Designing a minibinder against FliT

FliT is a small helical chaperone of the bacterial flagellar system. The site considered here runs across several of its helices, where hydrophobic side chains mix with polar and charged ones.

The target sequence is: MAEHTAEAVLNLLKSWREAICTQVKALQEGNIETLEGFMQQSSKIQLHLQEIFKTSPRVLRDRQIAGLLRELHQDQGSIIEYLKGQTDELAREIATLRRNRTSLGGYKKKKDPSPRFMSKRT

The starting binder, 89 residues long, is: KRRRRRFFFEPGRRRRRRSVRRKERILLSLIKANKAFNAILRALIEVDEEDDDDDDPDDDDDDDEKIEAALQKAFKIMKENDKAAKKAL

Here is the predicted structure of the unmutated complex.
């Protein structure tokens, strides 16, 4: 009975780890749209774990489960840092797009002596 | 298919900005979700950390209270995350 419950928890934690890996893979491939599915998948796993922990809380003392929880915690920390890095790169991309636009717009308006020559430019 | 129009602002650049801003929102939401998941894992791990060096021969009943306290913390975080996810996005 206790072994069956521990096996169920281990399988759920392994599924959680796979969801984490899928998130990283999707980010690396630029497939942002599948990332919303990660939220649903993770919530389902957490709800199942919650039900098991309500009825069999001592399963948290299982050495394999405790070890896997620590591994997941480390993985989550690494993903948070990776996501922060991706956000920082995106912020630099936005700034670059903004800088390029500012350079074009700022000088084009300044010294043209006549708007009548806009047909030449536009 | 595309017809030559009068010259105006580059539409491809506007479309790219919208895509980049959407991507940014998704990334920020993911950071928030992953931090919340990490807090759940942290609460669950606390059960194991308290037993490593402190040995009480009669601590089985005390362990049950510690386990239940850690689980209540984790369950509270799980409820808050589910509620926030439905509301924020």
């Amino acid at each position: 009975m206790a072994e069956h419950t521990a096996e169920a928890v281990l399988n759920l934690l392994k599924s959680w780890r796979e969801a984490i890996c899928t998130q990283v893979k999707a980010l690396q491939e630029g497939n942002i749209e599948t990332l919303e599915g990660f939220m649903q998948q993770s919530s389902k796993i957490q709800l199942h774990l919650q039900e098991i922990f309500k009825t069999s809380p001592r399963v948290l003392r299982d050495r394999q489960i405790a070890g896997l929880l620590r591994e997941l915690h480390q993985d989550q920390g690494s993903i948070i840092e990776y996501l922060k890095g991706q956000t920082d790169e995106l912020a630099r991309e936005i700034a670059t797009l903004r800088r390029n636009r500012t350079s074009l717009g700022g000088y084009k308006k300044k010294k043209d002596p006549s708007p009548r020559f806009m047909s030449k430019r536009t | 298919k595309r017809r030559r129009r009068r010259f105006f602002f580059e539409p491809g650049r506007r479309r790219r900005r919208r895509s980049v801003r959407r991507k940014e929102r998704i990334l920020l939401s993911l950071i928030k979700a992953n931090k919340a998941f990490n807090a759940i894992l942290r609460a669950l791990i606390e059960v194991d950390e308290e037993d490593d060096d402190d040995d009480d021969p009669d601590d089985d009943d005390d362990d049950d209270e510690k386990i239940e306290a850690a689980l209540q913390k984790a369950f509270k975080i799980m409820k808050e995350n589910d509620k926030a996810a439905k509301k924020a996005l």

All structures and binding changes described here are a computational model's predictions, not experimental observations. Each candidate is made from the baseline, the best design so far, and compared with it. Numbered positions always refer to the binder.

At the start, the binder's second helix stretches from the target's L90 and I94, past L83 and I80, to W16 and L69. Its third helix lies against the target's F53, P57 and L60.

What happens with R to V at position 13? The ranking is essentially unchanged, and the baseline stays. The arginine, in the second helix, only grazes the target's L104, and valine makes no lasting contact, so there seems to be little to lose here.

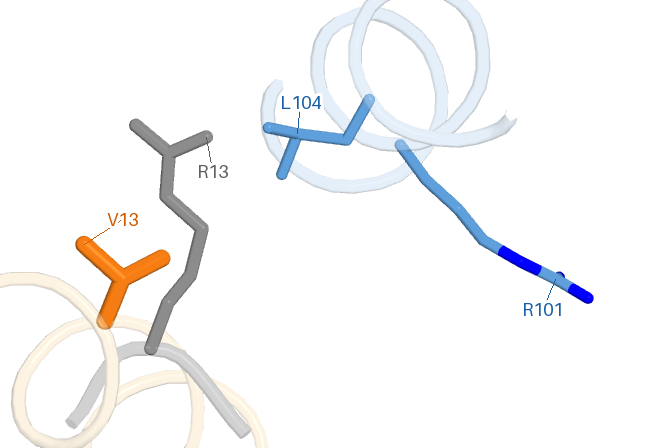
R to V at position 13 near the target's R101 and L104, with the old side chain in gray, the new one in orange and target residues in blue. Only one of the repeated predictions is pictured each time, with dashes for its possible hydrogen bonds; the text follows the consensus of the predictions, so the two can differ.

How does F to L at position 75 fare? It ranks far lower and is dropped. The phenylalanine, in the third helix, rests against the target's Q50, F53 and K54, and with leucine the model finds no convincing placement for the binder. Both are hydrophobic, so the ring's size and flat face probably matter.

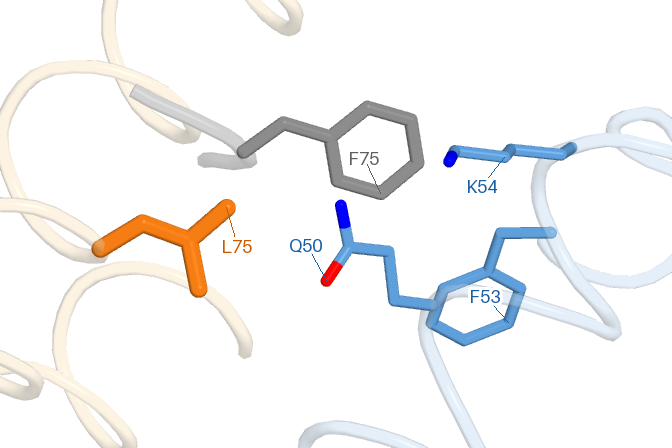
F to L at position 75, laid onto the earlier pose, with the target's Q50, F53 and K54.

What about V to R at position 20, R to E at 21 and E to L at 24? The calculation favors this candidate, and it becomes the baseline. The binder's R20 keeps valine's contacts with the target's L90 and I94 and adds a salt bridge to E93. Position 21, previously out of steady contact, now touches the target's I94 and pairs with R98. At 24, glutamate met the target's L90, while leucine also reaches T87 and I94. Complementary charges and better hydrophobic cover could both help, but their shares cannot be separated.

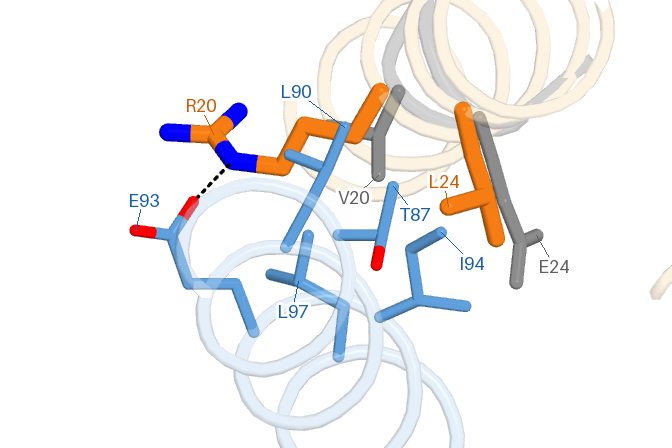
V to R at position 20 and E to L at 24, with the target's T87, L90, E93, I94 and L97.

Where do R to K at position 17, E to G at 21 and R to Y at 22 lead? They rank lower and are set aside. Lysine gives up arginine's contacts with the target's L97 and R98, and glycine loses the salt bridge to R98 and may loosen the helix. Tyrosine does gain contact with the target's I32 and a hydrogen bond to E36, but these apparently do not offset the losses.

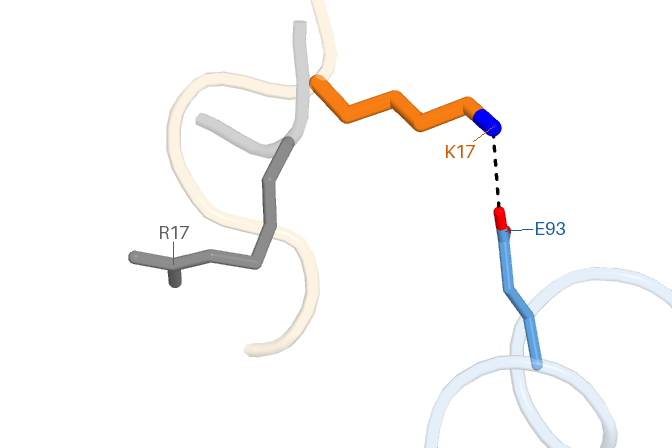
R to K at position 17, with the old binder laid onto the new pose and the target's E93 drawn.

How does the model treat A to G at position 33, K to A at 35 and M to Y at 78? It strongly disfavors them, so the baseline stands. Glycine loses a faint contact with the target's M39. Alanine at 35 removes a positive charge near the target's K84 but also most of the contact with I80. Tyrosine stays against the target's Q46 and hydrogen bonds to it and to S43, while the binder's F37, V47 and L71 each lose some packing. A less stable helix or a crowding ring could be responsible.

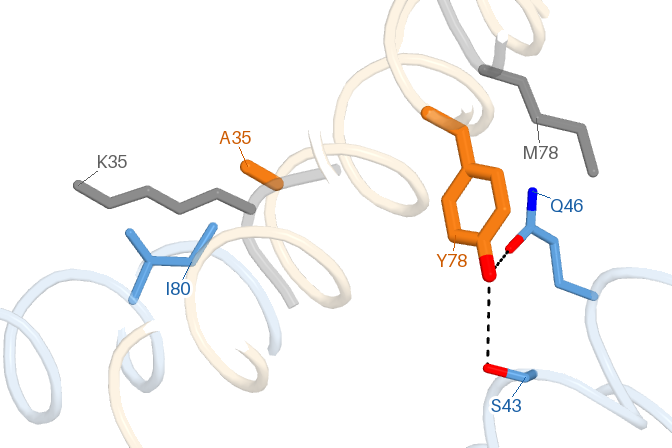
M to Y at position 78 and K to A at 35, with the old binder laid onto the new pose and the target's S43, Q46 and I80 drawn.

What does I to A at position 31 do on its own? The candidate falls far below the baseline and is discarded. Isoleucine, midway along the second helix, fits against the target's L83, K84 and T87, and with alanine no reliable complex is predicted. A methyl group is probably too small to fill that space.

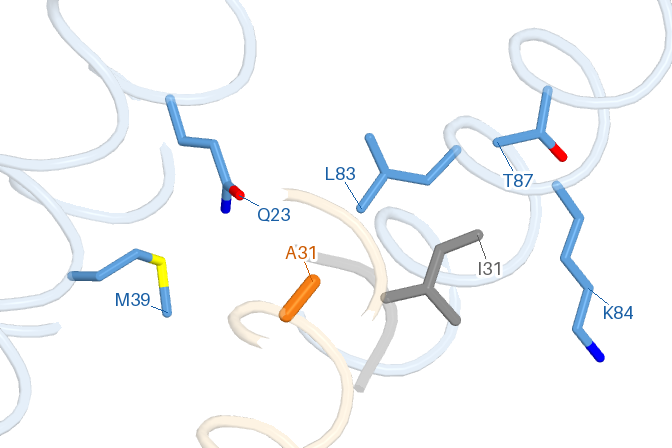
I to A at position 31, laid onto the earlier pose, with the target's Q23, M39, L83, K84 and T87.

What comes of R to H at position 22, A to P at 33 and N to H at 38? The calculation heavily disfavors the set, and it is not kept. In the baseline, position 22 has no steady partner, 33 brushes the target's M39, and 38 lies against H73, Q76 and I80. The candidate has no trustworthy pose. Proline is a natural suspect because it interrupts a helix's backbone hydrogen bonds, though the histidines may contribute.

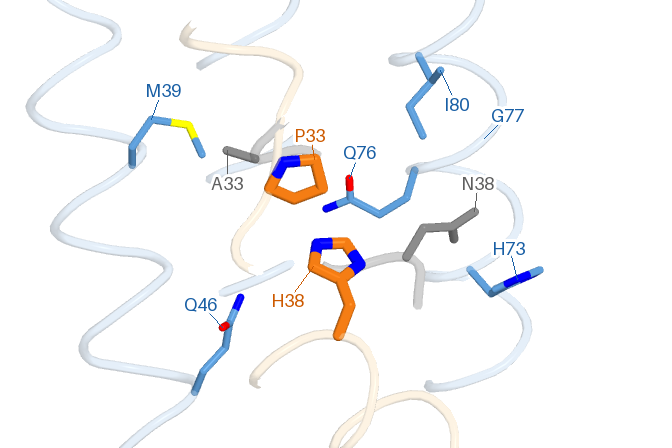
N to H at position 38 and A to P at 33, laid onto the earlier pose, with the target's M39, Q46, H73, Q76, G77 and I80.

How do L to A at position 24, I to F at 26 and L to M at 44 compare? Together they rank lower and are left behind. Alanine keeps the target's L90 but no longer reaches T87 or I94. Phenylalanine meets the target's I32 as isoleucine did, and methionine keeps leucine's partners F53, L60 and L69. The reduced cover at 24 is the most visible explanation, although it is not tested alone.

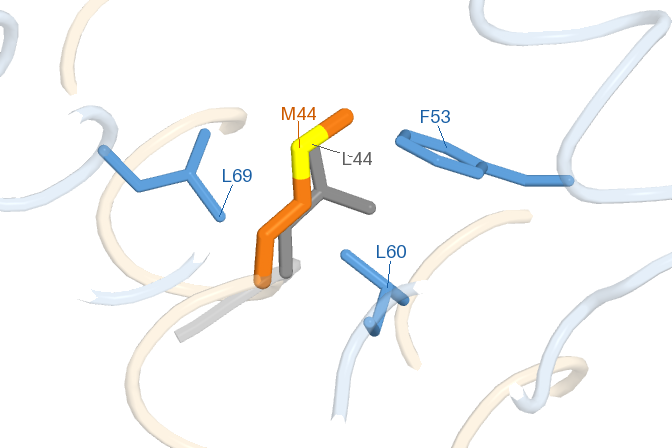
L to M at position 44, with the target's F53, L60 and L69.

What follows from R to V at position 20, L to I at 24 and D to N at 51? The candidate ranks about level, so the baseline remains. Valine still covers the target's L90 and I94 but cannot form the salt bridge to E93, and isoleucine keeps only L90. In the binder's loop, asparagine gives up a salt bridge to the target's R61. The contacts do not explain why these losses cost so little, but neither bridge appears essential.

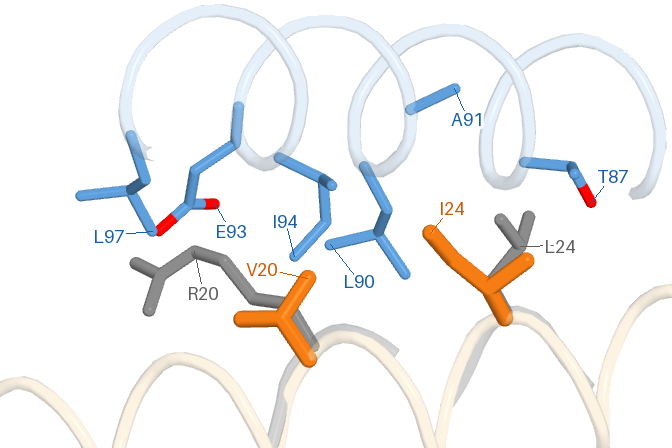
R to V at position 20 and L to I at 24, with the target's T87, L90, A91, E93, I94 and L97.

What is the result of R to A at position 13, I to V at 31 and F to K at 75? This candidate ranks much lower and is rejected. It has no dependable pose, so only the old contacts can guide us: 13 with the target's L97, 31 with L83, K84 and T87, and 75 with Q50, F53 and K54. Lysine at 75 would replace a ring with a positive charge beside the target's K54. That fits the earlier sensitivity there, while leaving open whether valine at 31 is tolerable.

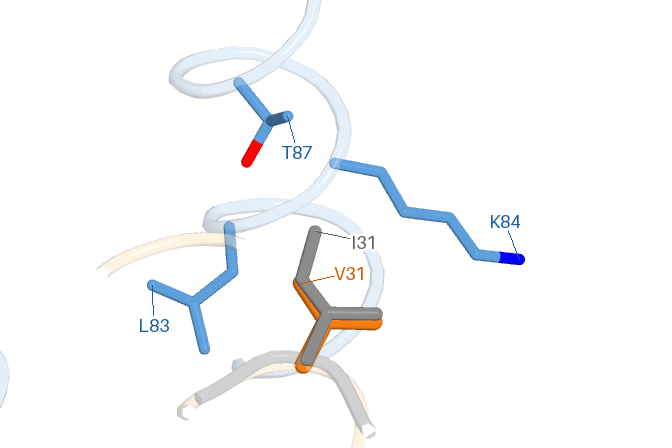
I to V at position 31, with the target's L83, K84 and T87.

How do R to M at position 4, R to A at 22 and L to M at 24 turn out? The calculation has no clear preference, and the baseline is retained. Positions 4 and 22 lack steady contacts before and after. Methionine at 24 covers the target's T87, L90 and I94 and also reaches A91, suggesting that another sizable hydrophobic side chain can do leucine's job.

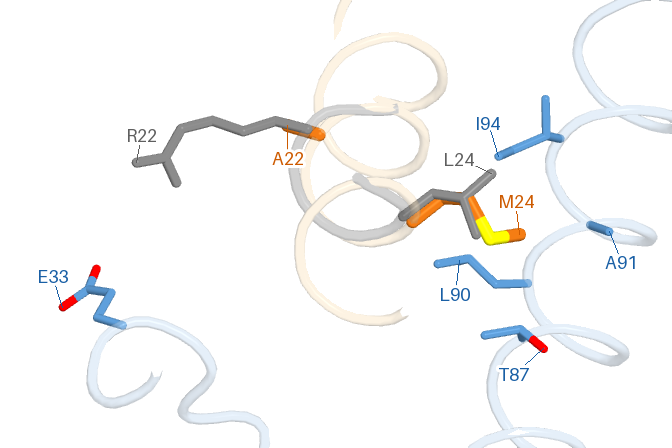
L to M at position 24 and R to A at 22, with the target's E33, T87, L90, A91 and I94.

What about L to M at position 27, A to E at 33 and D to I at 64? They are strongly disfavored and go no further. The old residues touch the target's Q86 and T87, M39 (lightly) and R58, respectively, and the model cannot place the new binder with confidence. Glutamate would put a charge by the target's hydrophobic M39, and isoleucine would remove an acid beside R58. Any of the three mutations could be at fault.

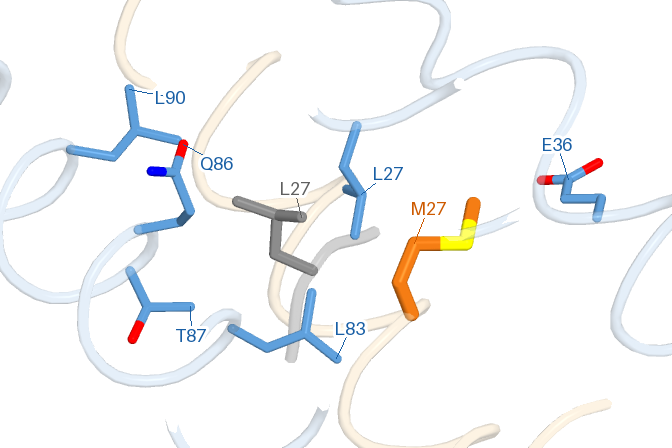
L to M at position 27, laid onto the earlier pose, with the target's L27, E36, L83, Q86, T87 and L90.

Where do K to R at position 23, F to A at 37 and L to I at 71 land? They rank roughly even with the baseline, which is kept. Arginine retains the target's I32 but loses L90, and isoleucine preserves contact with F53, P57 and L60. Phenylalanine at 37 lay against the target's W16, M39, S42, Q46 and Q76, whereas alanine only skims part of that surface. A side chain with many neighbors can apparently still be dispensable.

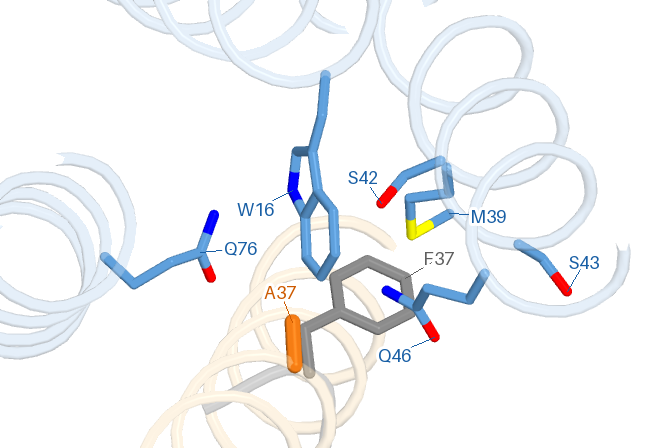
F to A at position 37, with the target's W16, M39, S42, S43, Q46 and Q76.

What happens with R to L at position 17, L to I at 71 and M to V at 78? Little changes in the ranking, and none is adopted. Leucine at 17 keeps the target's L97 and R98, adds I94 and removes a positive charge beside R98. Isoleucine again holds the same partners, while valine nearly loses the target's Q46. A gain at 17 may be balanced by a loss at 78, or both may be small.

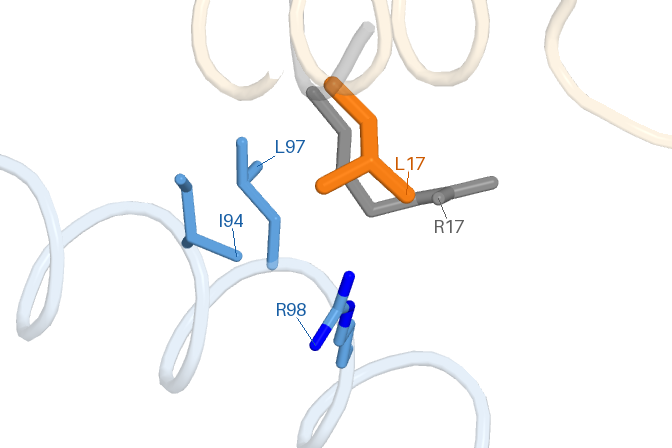
R to L at position 17, with the target's I94, L97 and R98.

How does D to R at position 82 fare? It ranks higher and is carried into the baseline. The aspartate, in the third helix, had no steady contact. Arginine rests against the target's L47 and hydrogen bonds to Q50, although the binder's D51 loses its salt bridge to the target's R61. The longer side chain probably helps by extending the interface.

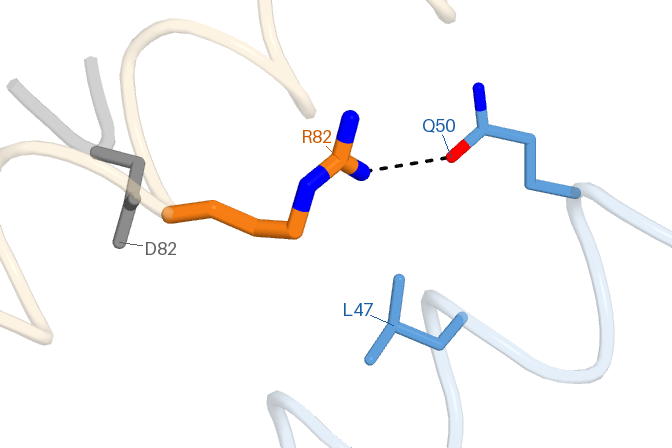
D to R at position 82, with the target's L47 and Q50.

What do F to M at position 9, K to M at 23 and L to K at 41 produce? The calculation disfavors them by a wide margin, and the baseline holds. No credible pose emerges. Position 9 is a loop residue without steady contacts, and 23 lay against the target's I32 and L90. Leucine at 41 nestled among the target's W16, L72, H73 and Q76, so burying a charge there is a likely, though unproven, cause.

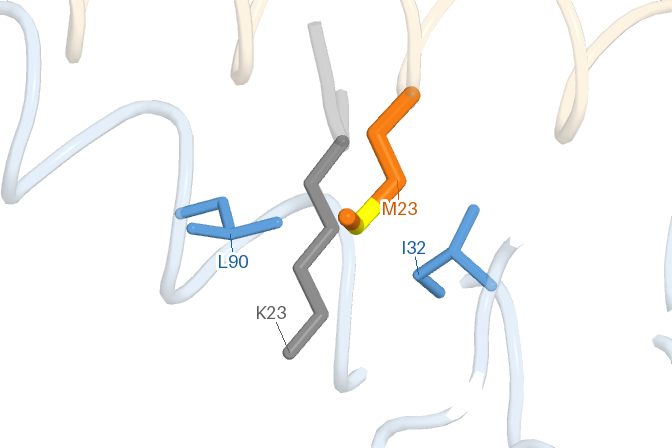
K to M at position 23, laid onto the earlier pose, with the target's I32 and L90.

What comes of R to N at position 3, F to A at 37 and N to K at 38? This candidate is favored and replaces the baseline. Asparagine at 3 removes a positive charge near the target's R101. Alanine at 37 keeps only the target's Q76. Lysine at 38 gives up a hydrogen bond to the target's H73 but lies along H73, Q76, G77 and I80. Since alanine at 37 appeared earlier without a net gain, reduced repulsion or the lysine's fit may matter more.

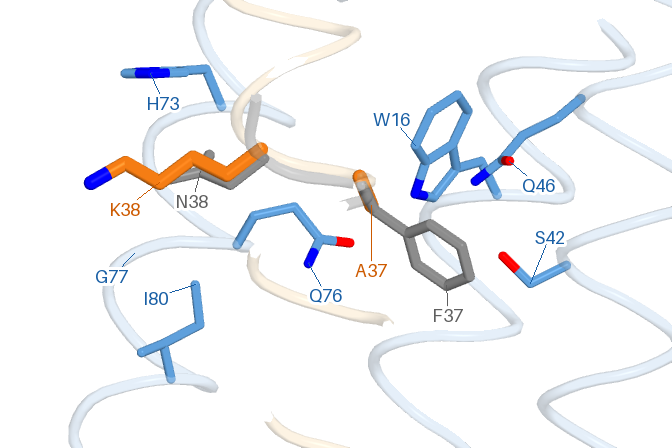
N to K at position 38 and F to A at 37, with the target's W16, S42, Q46, H73, Q76, G77 and I80.

How do R to L at position 17, R to N at 20 and D to A at 61 compare? They rank higher and form the new baseline. Leucine at 17 spreads from the target's L97 to I94 and R98 and ends the like-charge pairing with R98. Asparagine keeps the target's L90 and I94 without the salt bridge to E93, and position 61 has no steady contact either way. The leucine suits its surroundings, but its earlier candidate only tied, so it cannot take sole credit.

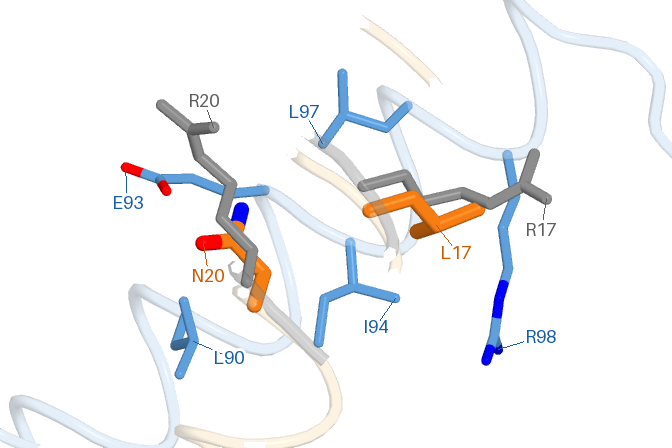
R to N at position 20 and R to L at 17, with the target's L90, E93, I94, L97 and R98.

This design is the best overall and ranks far higher than the start, with a confidently predicted interface. It carries the new binder residues N3, L17, N20, E21, L24, A37, K38, A61 and R82.

Its sequence is: KRNRRRFFFEPGRRRRLRSNERKLRILLSLIKANKAAKAILRALIEVDEEDDDDDDPDDDADDDEKIEAALQKAFKIMKENRKAAKKAL

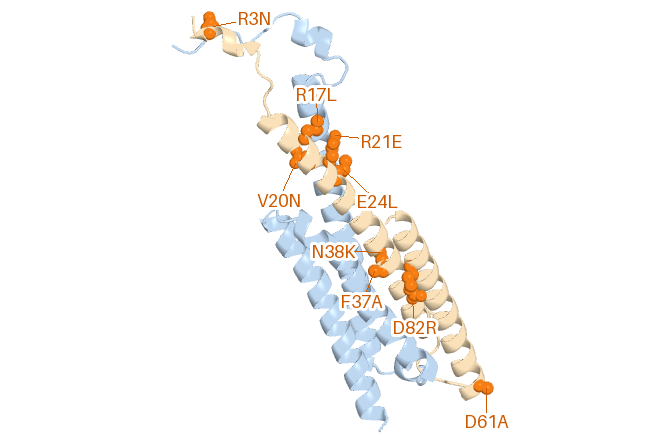
The final complex, with the target in pale blue, the binder in pale orange and side chains that differ from the start as orange spheres.

What, then, does FliT want from a binder? The predictions favor a long, intact helix with hydrophobic side chains facing the target, supported by a neighboring helix. Single mutations give the firmest evidence: isoleucine at 31 against the target's L83 and K84, phenylalanine at 75 against Q50, F53 and K54, and arginine at 82 reaching L47 and Q50.

Grouped mutations suggest the rest. The predictions favor leucine at 17 and leucine or methionine at 24 over the target's patch of L90, I94 and L97, with glutamate at 21 facing R98. They support keeping leucine at 41 by the target's W16 and L72, leucine at 44, and leucine or isoleucine at 71 by F53 and L60. Alanine at 37 works alongside lysine at 38, while positions 13 and 20 accept varied chemistry.

The predictions argue against shrinking 31 to alanine or giving up the ring at 75. More tentatively, they discourage a charge at 41, a very small residue at 24, positive charges beside the target's R98 and R101, and glycine, proline or glutamate in place of the alanine at 33.